# Nanobody designs against a Paludisphaera borealis protein

The target was the PEP-CTERM protein-sorting domain-containing protein from Paludisphaera borealis.

Target sequence: MTRFFRRPTCWVVTISAFVLSFAASSPARAGTILSDNLTATTGGTETAVADSWLTAGFGTDGASYTLTSITLLLQRDSISGQVELDVYNDGGLQPDAFAGALSLAGAVSTTLSETTFTTAGLALAADSNYWVVLKAVTGQFAWAWANDASGVGVGFQHTWGSSDDAGSSWFTFDSYPLQMSVTAATAAVPEPSSLIPFALGSGVVLIHYARRSSASTSSRIV

Starting nanobody, numbered sequentially along the chain: QVQLQESGGGLVQAGSSLRLACAATGSIFIFDTMGWYRQAPGKQRGMVAIINSDGKAIYADSVKGRFTISRDNAKNTVYLQMNSLKPEDTATYYCHAPLFGGGGTFGSGARYWGQGTQVTVSS

In silico complex, binder last:
């Protein structure tokens, strides 16, 4: 007695539907330091003021990340002032297109100190380079540089630059990097959806169900 | 004293080639990024090509495939080979190098520029 009535499973269709739901957002993982040279010995500062902007490079490894914060070793030189900190995509040895902004709560200290800018999240692609760009919206600021090229993190670079024309052109350098720390979370893998679209040509799968044909199988085979 | 001396400019016809050289003397460390910039009358100075200490180079879009930057560390010299010149390439070409050591600052455009060398491309 041969019955093939246990083949109509939809688990084949599940595979297809699962691929379509990979875009789901998941909780951010614990922060990872992509680049850090804040503890290097400071040798001096570079000035950001008006159309004179400063930039420093960092990268990613084979993973994707969500940027969470960037800390600069920074000082306000003017009586008052406002900074802007942005991330740009890479143009080789210089910034290219704007990628996102970070925010600062409070003011920049008048003494050289760690200043942390935050973001709700900025996607950073794998195997990519980015540029942190400091702009003095008003006032004048000093960003410290290290007197050597030491640093930590998979994305650490000793590349930096300046613009005298508000980012239209850049001078780029690979000695005495500006001092910063870049913190990001690895992009979380989306959790699987529980939906199973079973609208398949699953009629064909009838063959597939015969293998479990009734529990009497063992008495039949023998 | 740090000095940058550009050479190799001139008047040429469209389609011609020129080779610019920039020799650096003084306290400039040739193991950092150096570059060529140009300025046409009434325009802002713009990047043409830069080359870092590892020999990685980038170019302005308008010169990619036609211009090549290179460096000779033994001579403290950076070169710009300019092929297939166009009238739009007419400008004064300036060499830039950062000032290092002894109280110099990074990234300031006022550090060292050469006097410039004129390139004029006639149609």
């Amino acid at each position: 007695m041969t019955r093939f009535f246990r083949r109509p499973t939809c688990w084949v269709v599940t595979i297809s539907a699962f691929v379509l739901s990979f875009a789901a957002s998941s909780p951010a993982r614990a922060g990872t330091i992509l680049s850090d040279n804040l503890t290097a010995t400071t040798g001096g500062t570079e000035t950001a003021v008006a159309d004179s902007w400063l930039t420093a490079g960092f990268g990613t490894d084979g993973a994707s990340y969500t940027l969470t914060s960037i800390t600069l070793l920074l000082q306000r030189d003017s009586i008052s002032g406002q900074v802007e900190l942005d991330v740009y995509n890479d143009g080789g040895l210089q910034p290219d297109a704007f990628a996102g902004a970070l925010s600062l709560a409070g003011a920049v200290s008048t003494t050289l100190s760690e200043t942390t800018f935050t973001t709700a999240g900025l996607a950073l692609a794998a195997d990519s380079n980015y540029w942190v760009v400091l702009k003095a919206v008003t006032g004048q600021f000093a960003w410290a540089w290290a007197n050597d090229a030491s640093g930590v993190g998979v994305g650490f670079q000793h590349t930096w630059g300046s613009s005298d024309d508000a980012g239209s052109s850049w001078f780029t350098f690979d000695s005495y990097p500006l001092q910063m720390s870049v913190t990001a979370a690895t992009a979380a893998v989306p959790e699987p959806s529980s939906l199973i679209p079973f609208a398949l040509g699953s009629g064909v799968v009838l063959i597939h169900y015969a293998r479990r044909s009734s529990a009497s199988t063992s008495s039949r085979i023998v | 004293q740090v000095q940058l001396q550009e050479s190799g400019g001139g008047l040429v016809q469209a389609g011609s080639s020129l080779r610019l050289a920039c020799a650096a003397t003084g306290s400039i460390f040739i193991f950092d990024t150096m570059g060529w910039y140009r300025q046409a009358p009434g325009k802002q100075r713009g990047m043409v090509a830069i080359i870092n200490s590892d020999g990685k180079a980038i170019y302005a879009d308008s010169v990619k495939g036609r211009f090549t930057i290179s460096r000779d560390n033994a001579k403290n010299t950076v070169y710009l080979q300019m092929n297939s010149l166009k009238p739009e390439d007419t400008a004064t070409y300036y060499c830039h190098a950062p000032l290092f050591g002894g109280g110099g600052t990074f990234g300031s455009g006022a550090r060292y520029w050469g006097q410039g060398t004129q390139v004029t491309v006639s149609s």

All structures and binding outcomes here were computed predictions, and none was measured.

## CDR2 beside target Leu93

The first design made the change p.Asn52Asp in CDR2, where the binder's asparagine rested against target Leu93. Carrying it, the binder was predicted to bind worse than the starting sequence, which remained the running best. The complex could not be modelled reliably, so the new contacts were unknown. A negative charge may have been unwelcome between the hydrophobic leucine and nearby target Asp174.

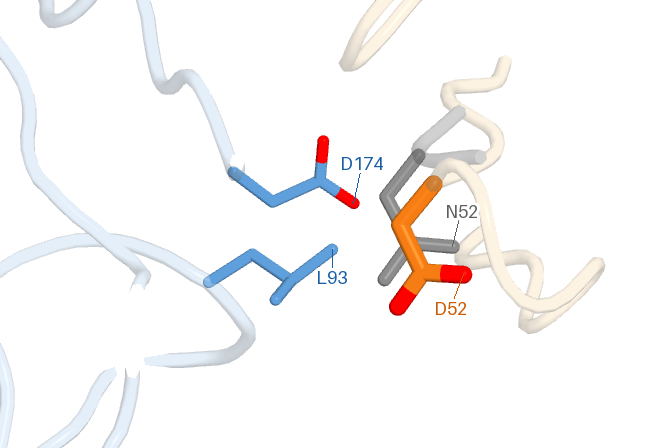
The change p.Asn52Asp with target Leu93 and Asp174, showing the old side chain in gray, the new one in orange and target residues in blue. Here and below, any dashes link polar atoms that lie close in one sampled model; the text goes by what most predictions agree on, which may be fewer bonds.

Next came p.Lys56Tyr, at a CDR2 lysine that also lay against target Leu93. The verdict was reduced predicted binding, and the change was dropped. Again no dependable placement emerged. A rigid aromatic ring possibly fitted beside this target loop less easily than a flexible lysine.

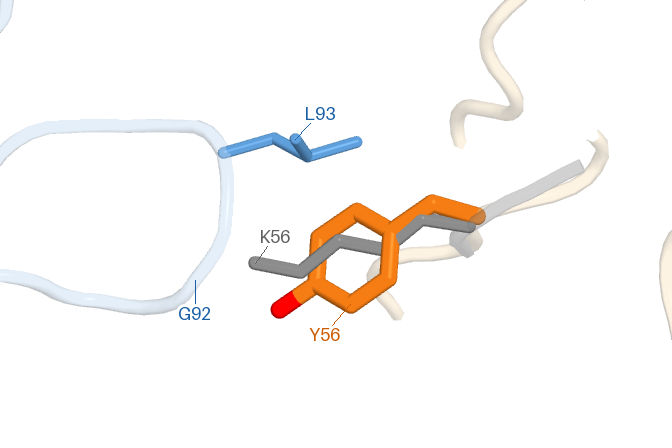
The change p.Lys56Tyr, overlaid on the earlier pose, with target Gly92 and Leu93.

## The loops around target Asp174 and the neighbouring strands

In CDR1, p.Phe31Leu replaced a phenylalanine that only grazed target Asp174. Predicted binding under this change was greatly improved, and the design became the running best. Binder Leu31 itself merely brushed target Ser175. Elsewhere, binder Thr33 gained a hydrogen bond to target Asp174 and binder Lys56 gained one to the backbone of target Gly92, while binder Phe106 lost its backbone hydrogen bond to target Glu46. The benefit was probably indirect, with the smaller side chain letting the loops settle better.

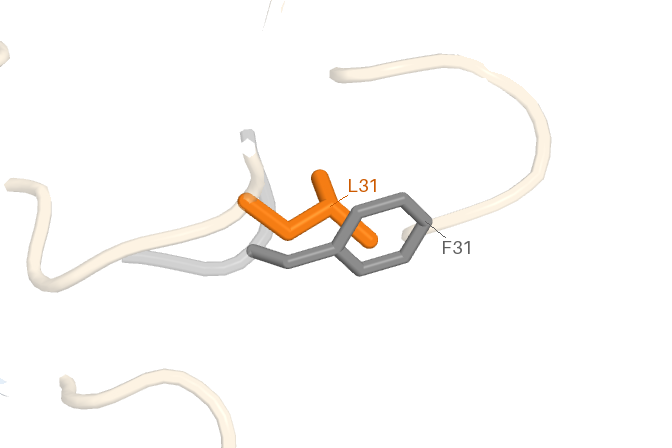
The change p.Phe31Leu, with no target residue close enough to be drawn.

The following design paired p.Pro98Phe with p.Arg111Gln in CDR3. The proline sat against target Phe173. The arginine hydrogen-bonded to target Ser162, formed a salt bridge with target Asp164 and leaned on target Phe171. With both changes, the complex was expected to form far less readily than with the running best, and neither was kept. The binder adopted a different pose, with its Phe98 against target His158, Asp174 and Ser175 and its Gln111 just reaching target Ala149. Losing the fit around the two target phenylalanines may have been costly, but the effects of the changes could not be separated.

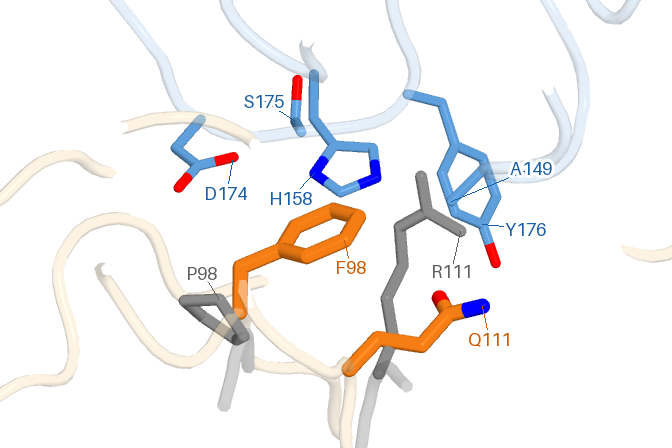
The changes p.Pro98Phe and p.Arg111Gln, with the old binder overlaid on the new pose, near target Ala149, His158, Asp174, Ser175 and Tyr176.

Another pair combined p.Ser53Tyr in CDR2 with p.Ser108Asn in CDR3. Binder Ser53 hydrogen-bonded to target Asp174 through both backbone and side chain, whereas binder Ser108 only skimmed target Glu46 and Asp164. The pair was assessed as a large predicted loss and discarded. No trustworthy complex was obtained. Tyrosine holds its hydroxyl much farther out than serine and probably could not reproduce those close bonds, although a role for the second change was not excluded.

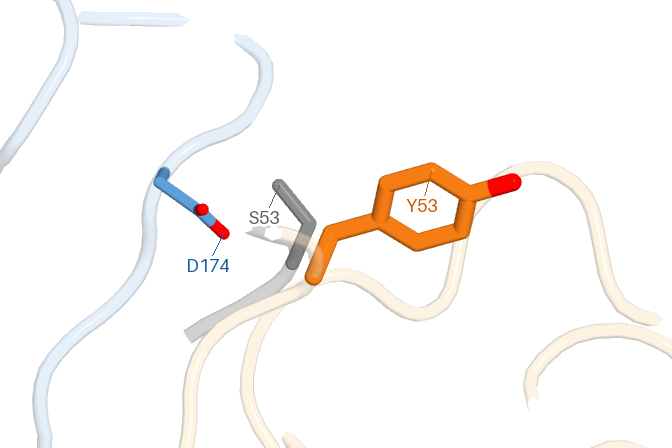
The change p.Ser53Tyr, overlaid on the earlier pose, with target Asp174.

The change p.Asp32His altered a well-connected CDR1 residue. The aspartate lay against target Phe173 and Asp174, close to the latter's like charge, and hydrogen-bonded to the backbones of target Asp174 and Ser175 and to the Ser175 side chain. Histidine here greatly weakened predicted binding and was not retained. The model could not place this binder with confidence. A bulky ring was presumably a poor substitute for a compact carboxylate, which can accept several hydrogen bonds at once.

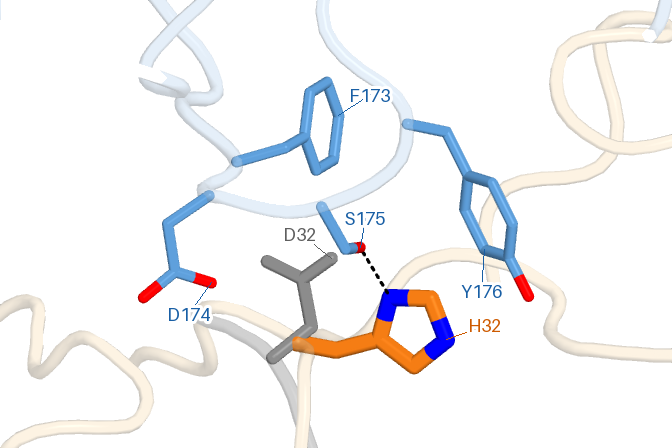
The change p.Asp32His with target Phe173, Asp174, Ser175 and Tyr176.

At the same position, p.Asp32Asn removed the charge but kept the size of the side chain bonded to target Asp174 and Ser175. Carrying asparagine, the binder was predicted to bind far worse than the running best, so aspartate stayed. No reliable arrangement was found. Asparagine turns one accepting oxygen into a donor group, which suggested that the hydrogen bonds mattered more than any repulsion from target Asp174.

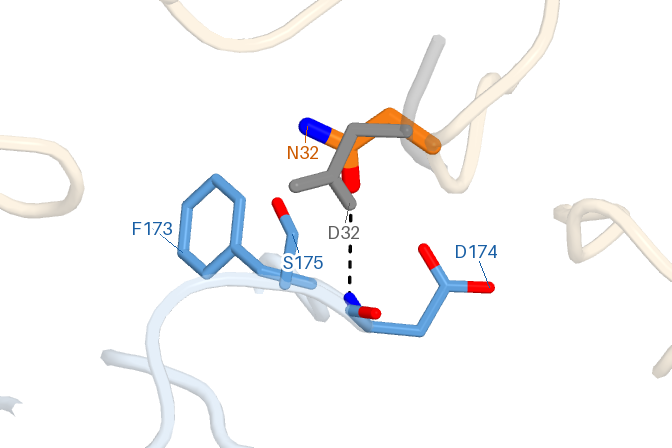
The change p.Asp32Asn with target Phe173, Asp174 and Ser175.

## Along CDR3

The next design introduced p.Gly101Arg at a glycine with no consistent target contact. The verdict was improved predicted binding, and binder Arg101 joined Leu31 in the running best. The arginine made no lasting contact either, and binder Phe106 stopped resting on target Glu46. The contacts did not explain the gain.

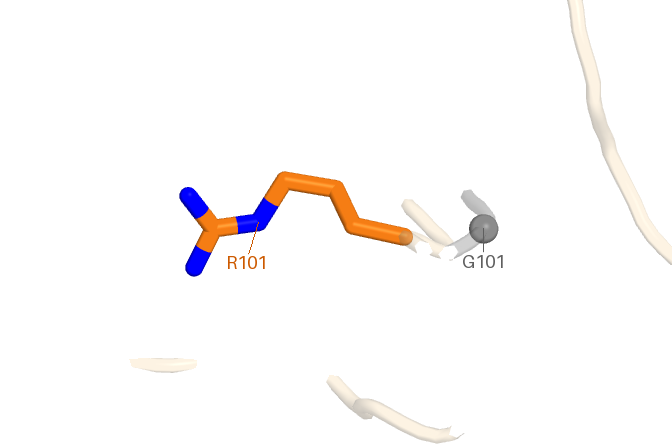
The change p.Gly101Arg, with no target residue near enough to be drawn.

Farther along the loop, p.Arg111Trp replaced the arginine that engaged target Ser162, Asp164 and Phe171. Modelled binding under this change was impaired, and the running best stood. Tryptophan lay against target Phe171 and Phe173, without the hydrogen bond or salt bridge. Binder Asp54 came near the like charge of target Asp174, and binder Phe100 lost contact with target Ser175. The large indole may have fitted too awkwardly to repay the lost polar contacts.

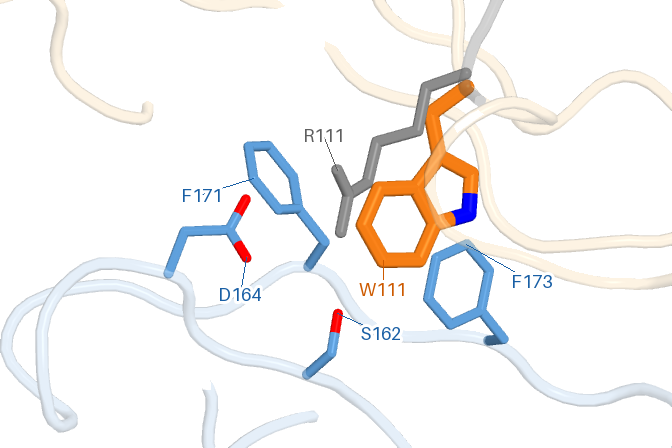
The change p.Arg111Trp with target Ser162, Asp164, Phe171 and Phe173.

## CDR1 at the target strand

In p.Thr33Ile, the original threonine rested on target Thr172 and hydrogen-bonded through its backbone to target Asp174. With isoleucine, the complex was expected to form far less readily, and the change was set aside. The new side chain touched target Thr172, Phe173 and Asp174, but binder Ser53 lost its hydrogen bonds to target Asp174 and binder Ile30 left target Tyr176. A larger, nonpolar group seemed to disturb the polar network around the target aspartate.

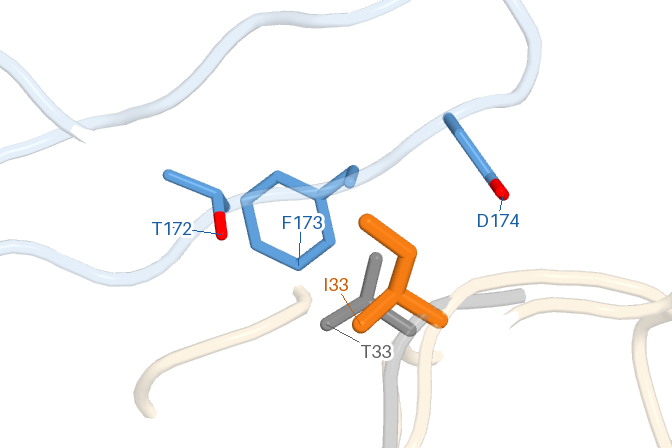
The change p.Thr33Ile with target Thr172, Phe173 and Asp174.

The same threonine was then changed by p.Thr33Val, together with p.Gly104Asn at a CDR3 glycine that lightly touched target Trp145 and Tyr176. The computed verdict was a large loss, and neither change was carried forward. The binder's position was too uncertain to read contacts. Valine matches threonine's shape but lacks its hydroxyl, so the result fitted a need for that group, although replacing the flexible glycine could also have hurt.

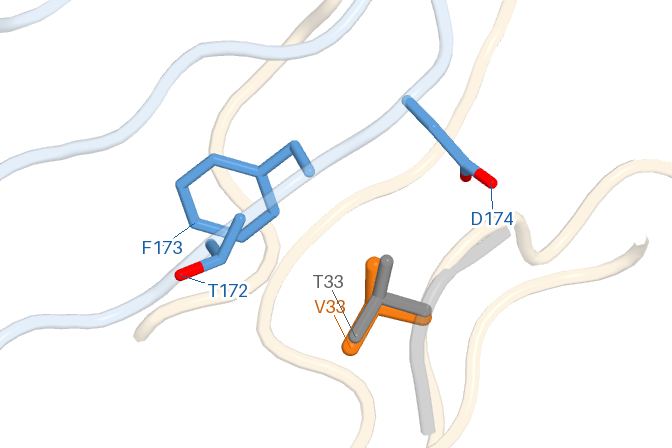
The change p.Thr33Val, overlaid on the earlier pose, with target Thr172, Phe173 and Asp174.

## Across the three CDRs

One design combined p.Ile58Ala in CDR2 with p.Arg111His in CDR3. The isoleucine lay across target Gly92, Leu93 and Gln94, and the arginine still met target Ser162, Asp164 and Phe171. Together the changes strengthened predicted binding, and both entered the running best.

Binder Ala58 kept contact with target Gly92 and Leu93, while binder His111 settled against target Phe171 and Phe173. Binder Asn52 now touched target Asp174, binder Lys56 let go of target Gly92 and Leu93, and binder Phe100 left target Ser175. The salt bridge was therefore dispensable in this setting. A compact ring may have suited the target phenylalanines better than tryptophan did, or alanine may have eased the fit of CDR2, but neither change was tested alone.

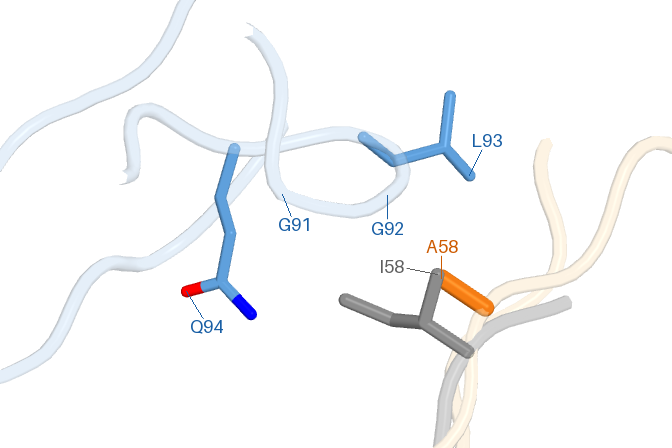
The change p.Ile58Ala with target Gly91, Gly92, Leu93 and Gln94.

Back in CDR1, p.Asp32Glu lengthened the acidic side chain that lay along target Phe173, Asp174 and Ser175 and hydrogen-bonded to the last two. Carrying glutamate, the binder was predicted to bind far worse than the running best, and aspartate was retained. Glutamate preserved the hydrogen bonds and still rested on target Ser175, but lost the close fit against target Phe173 and Asp174. Binder Ile30 also lost contact with target Tyr176. The extra methylene probably pushed CDR1 outward. Taken with histidine and asparagine, this suggested that both charge and length mattered.

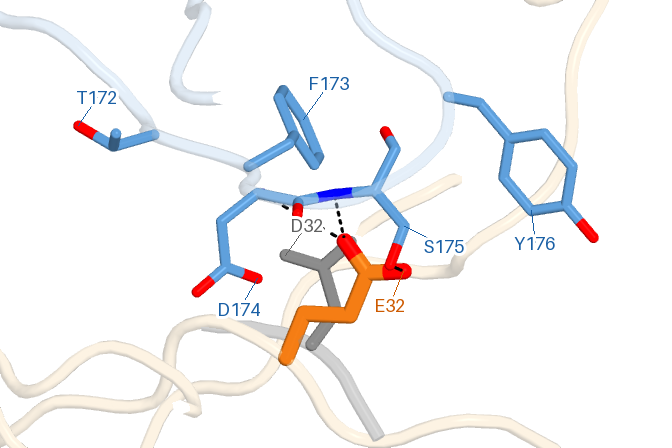
The change p.Asp32Glu with target Thr172, Phe173, Asp174, Ser175 and Tyr176.

In CDR3, p.Gly103Ser added a small side chain where glycine had faint contact with target Asn147 and Tyr176. The verdict was essentially unchanged predicted binding, so the running best kept glycine. Serine brushed the same residues and target Trp145, and binder Lys56 regained contact with target Leu93. This peripheral position appeared to have room for serine but little use for it.

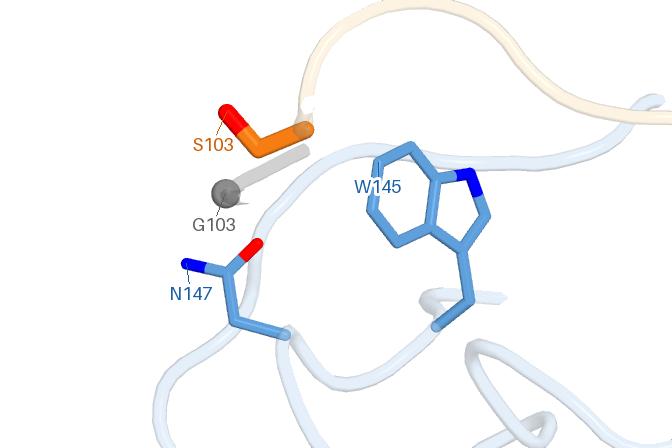
The change p.Gly103Ser with target Trp145 and Asn147.

## The whole interface

The best design overall carried p.Phe31Leu, p.Ile58Ala, p.Gly101Arg and p.Arg111His. It was predicted to bind far better than the starting nanobody, and its interface was modelled with confidence.

Final sequence: QVQLQESGGGLVQAGSSLRLACAATGSIFILDTMGWYRQAPGKQRGMVAIINSDGKAAYADSVKGRFTISRDNAKNTVYLQMNSLKPEDTATYYCHAPLFRGGGTFGSGAHYWGQGTQVTVSS

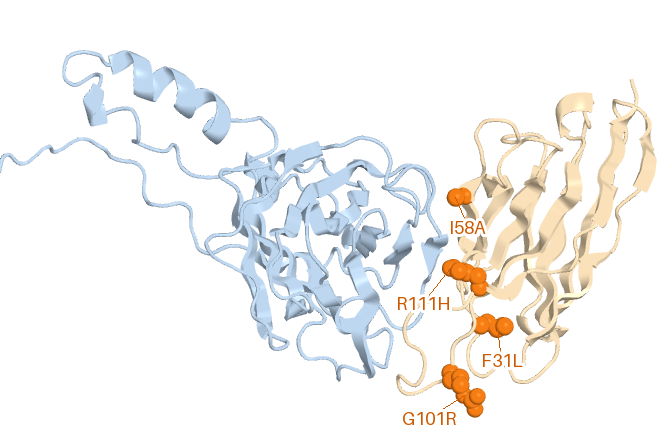
The whole final complex, with the target in pale blue, the binder in pale orange and side chains that differ from the start as orange spheres.

The predictions favored a binder that gripped the target from Phe171 to Tyr176. At target Asp174 and Ser175, they favored short polar binder side chains: aspartate at 32, threonine at 33 and probably serine at 53, with neutral Asn52 alongside. Target Phe171 and Phe173 were covered by the rings of binder Tyr37, His96, Pro98, His111 and Trp113, while binder Ile50 and Ala58 gave target Leu93 a nonpolar surface. Several of these positions were never varied, and Ala58 and His111 were supported only as a pair.

At the margins, the predictions favored binder Leu31 and Arg101, the latter making a backbone hydrogen bond to target Tyr176 in the final model. They argued against lengthening or neutralizing binder Asp32, placing a nonpolar residue at 33, adding an acid at 52, or putting large aromatics at 56 or 111. Aromatics at 53 and 98 were also disfavored, though only in paired changes.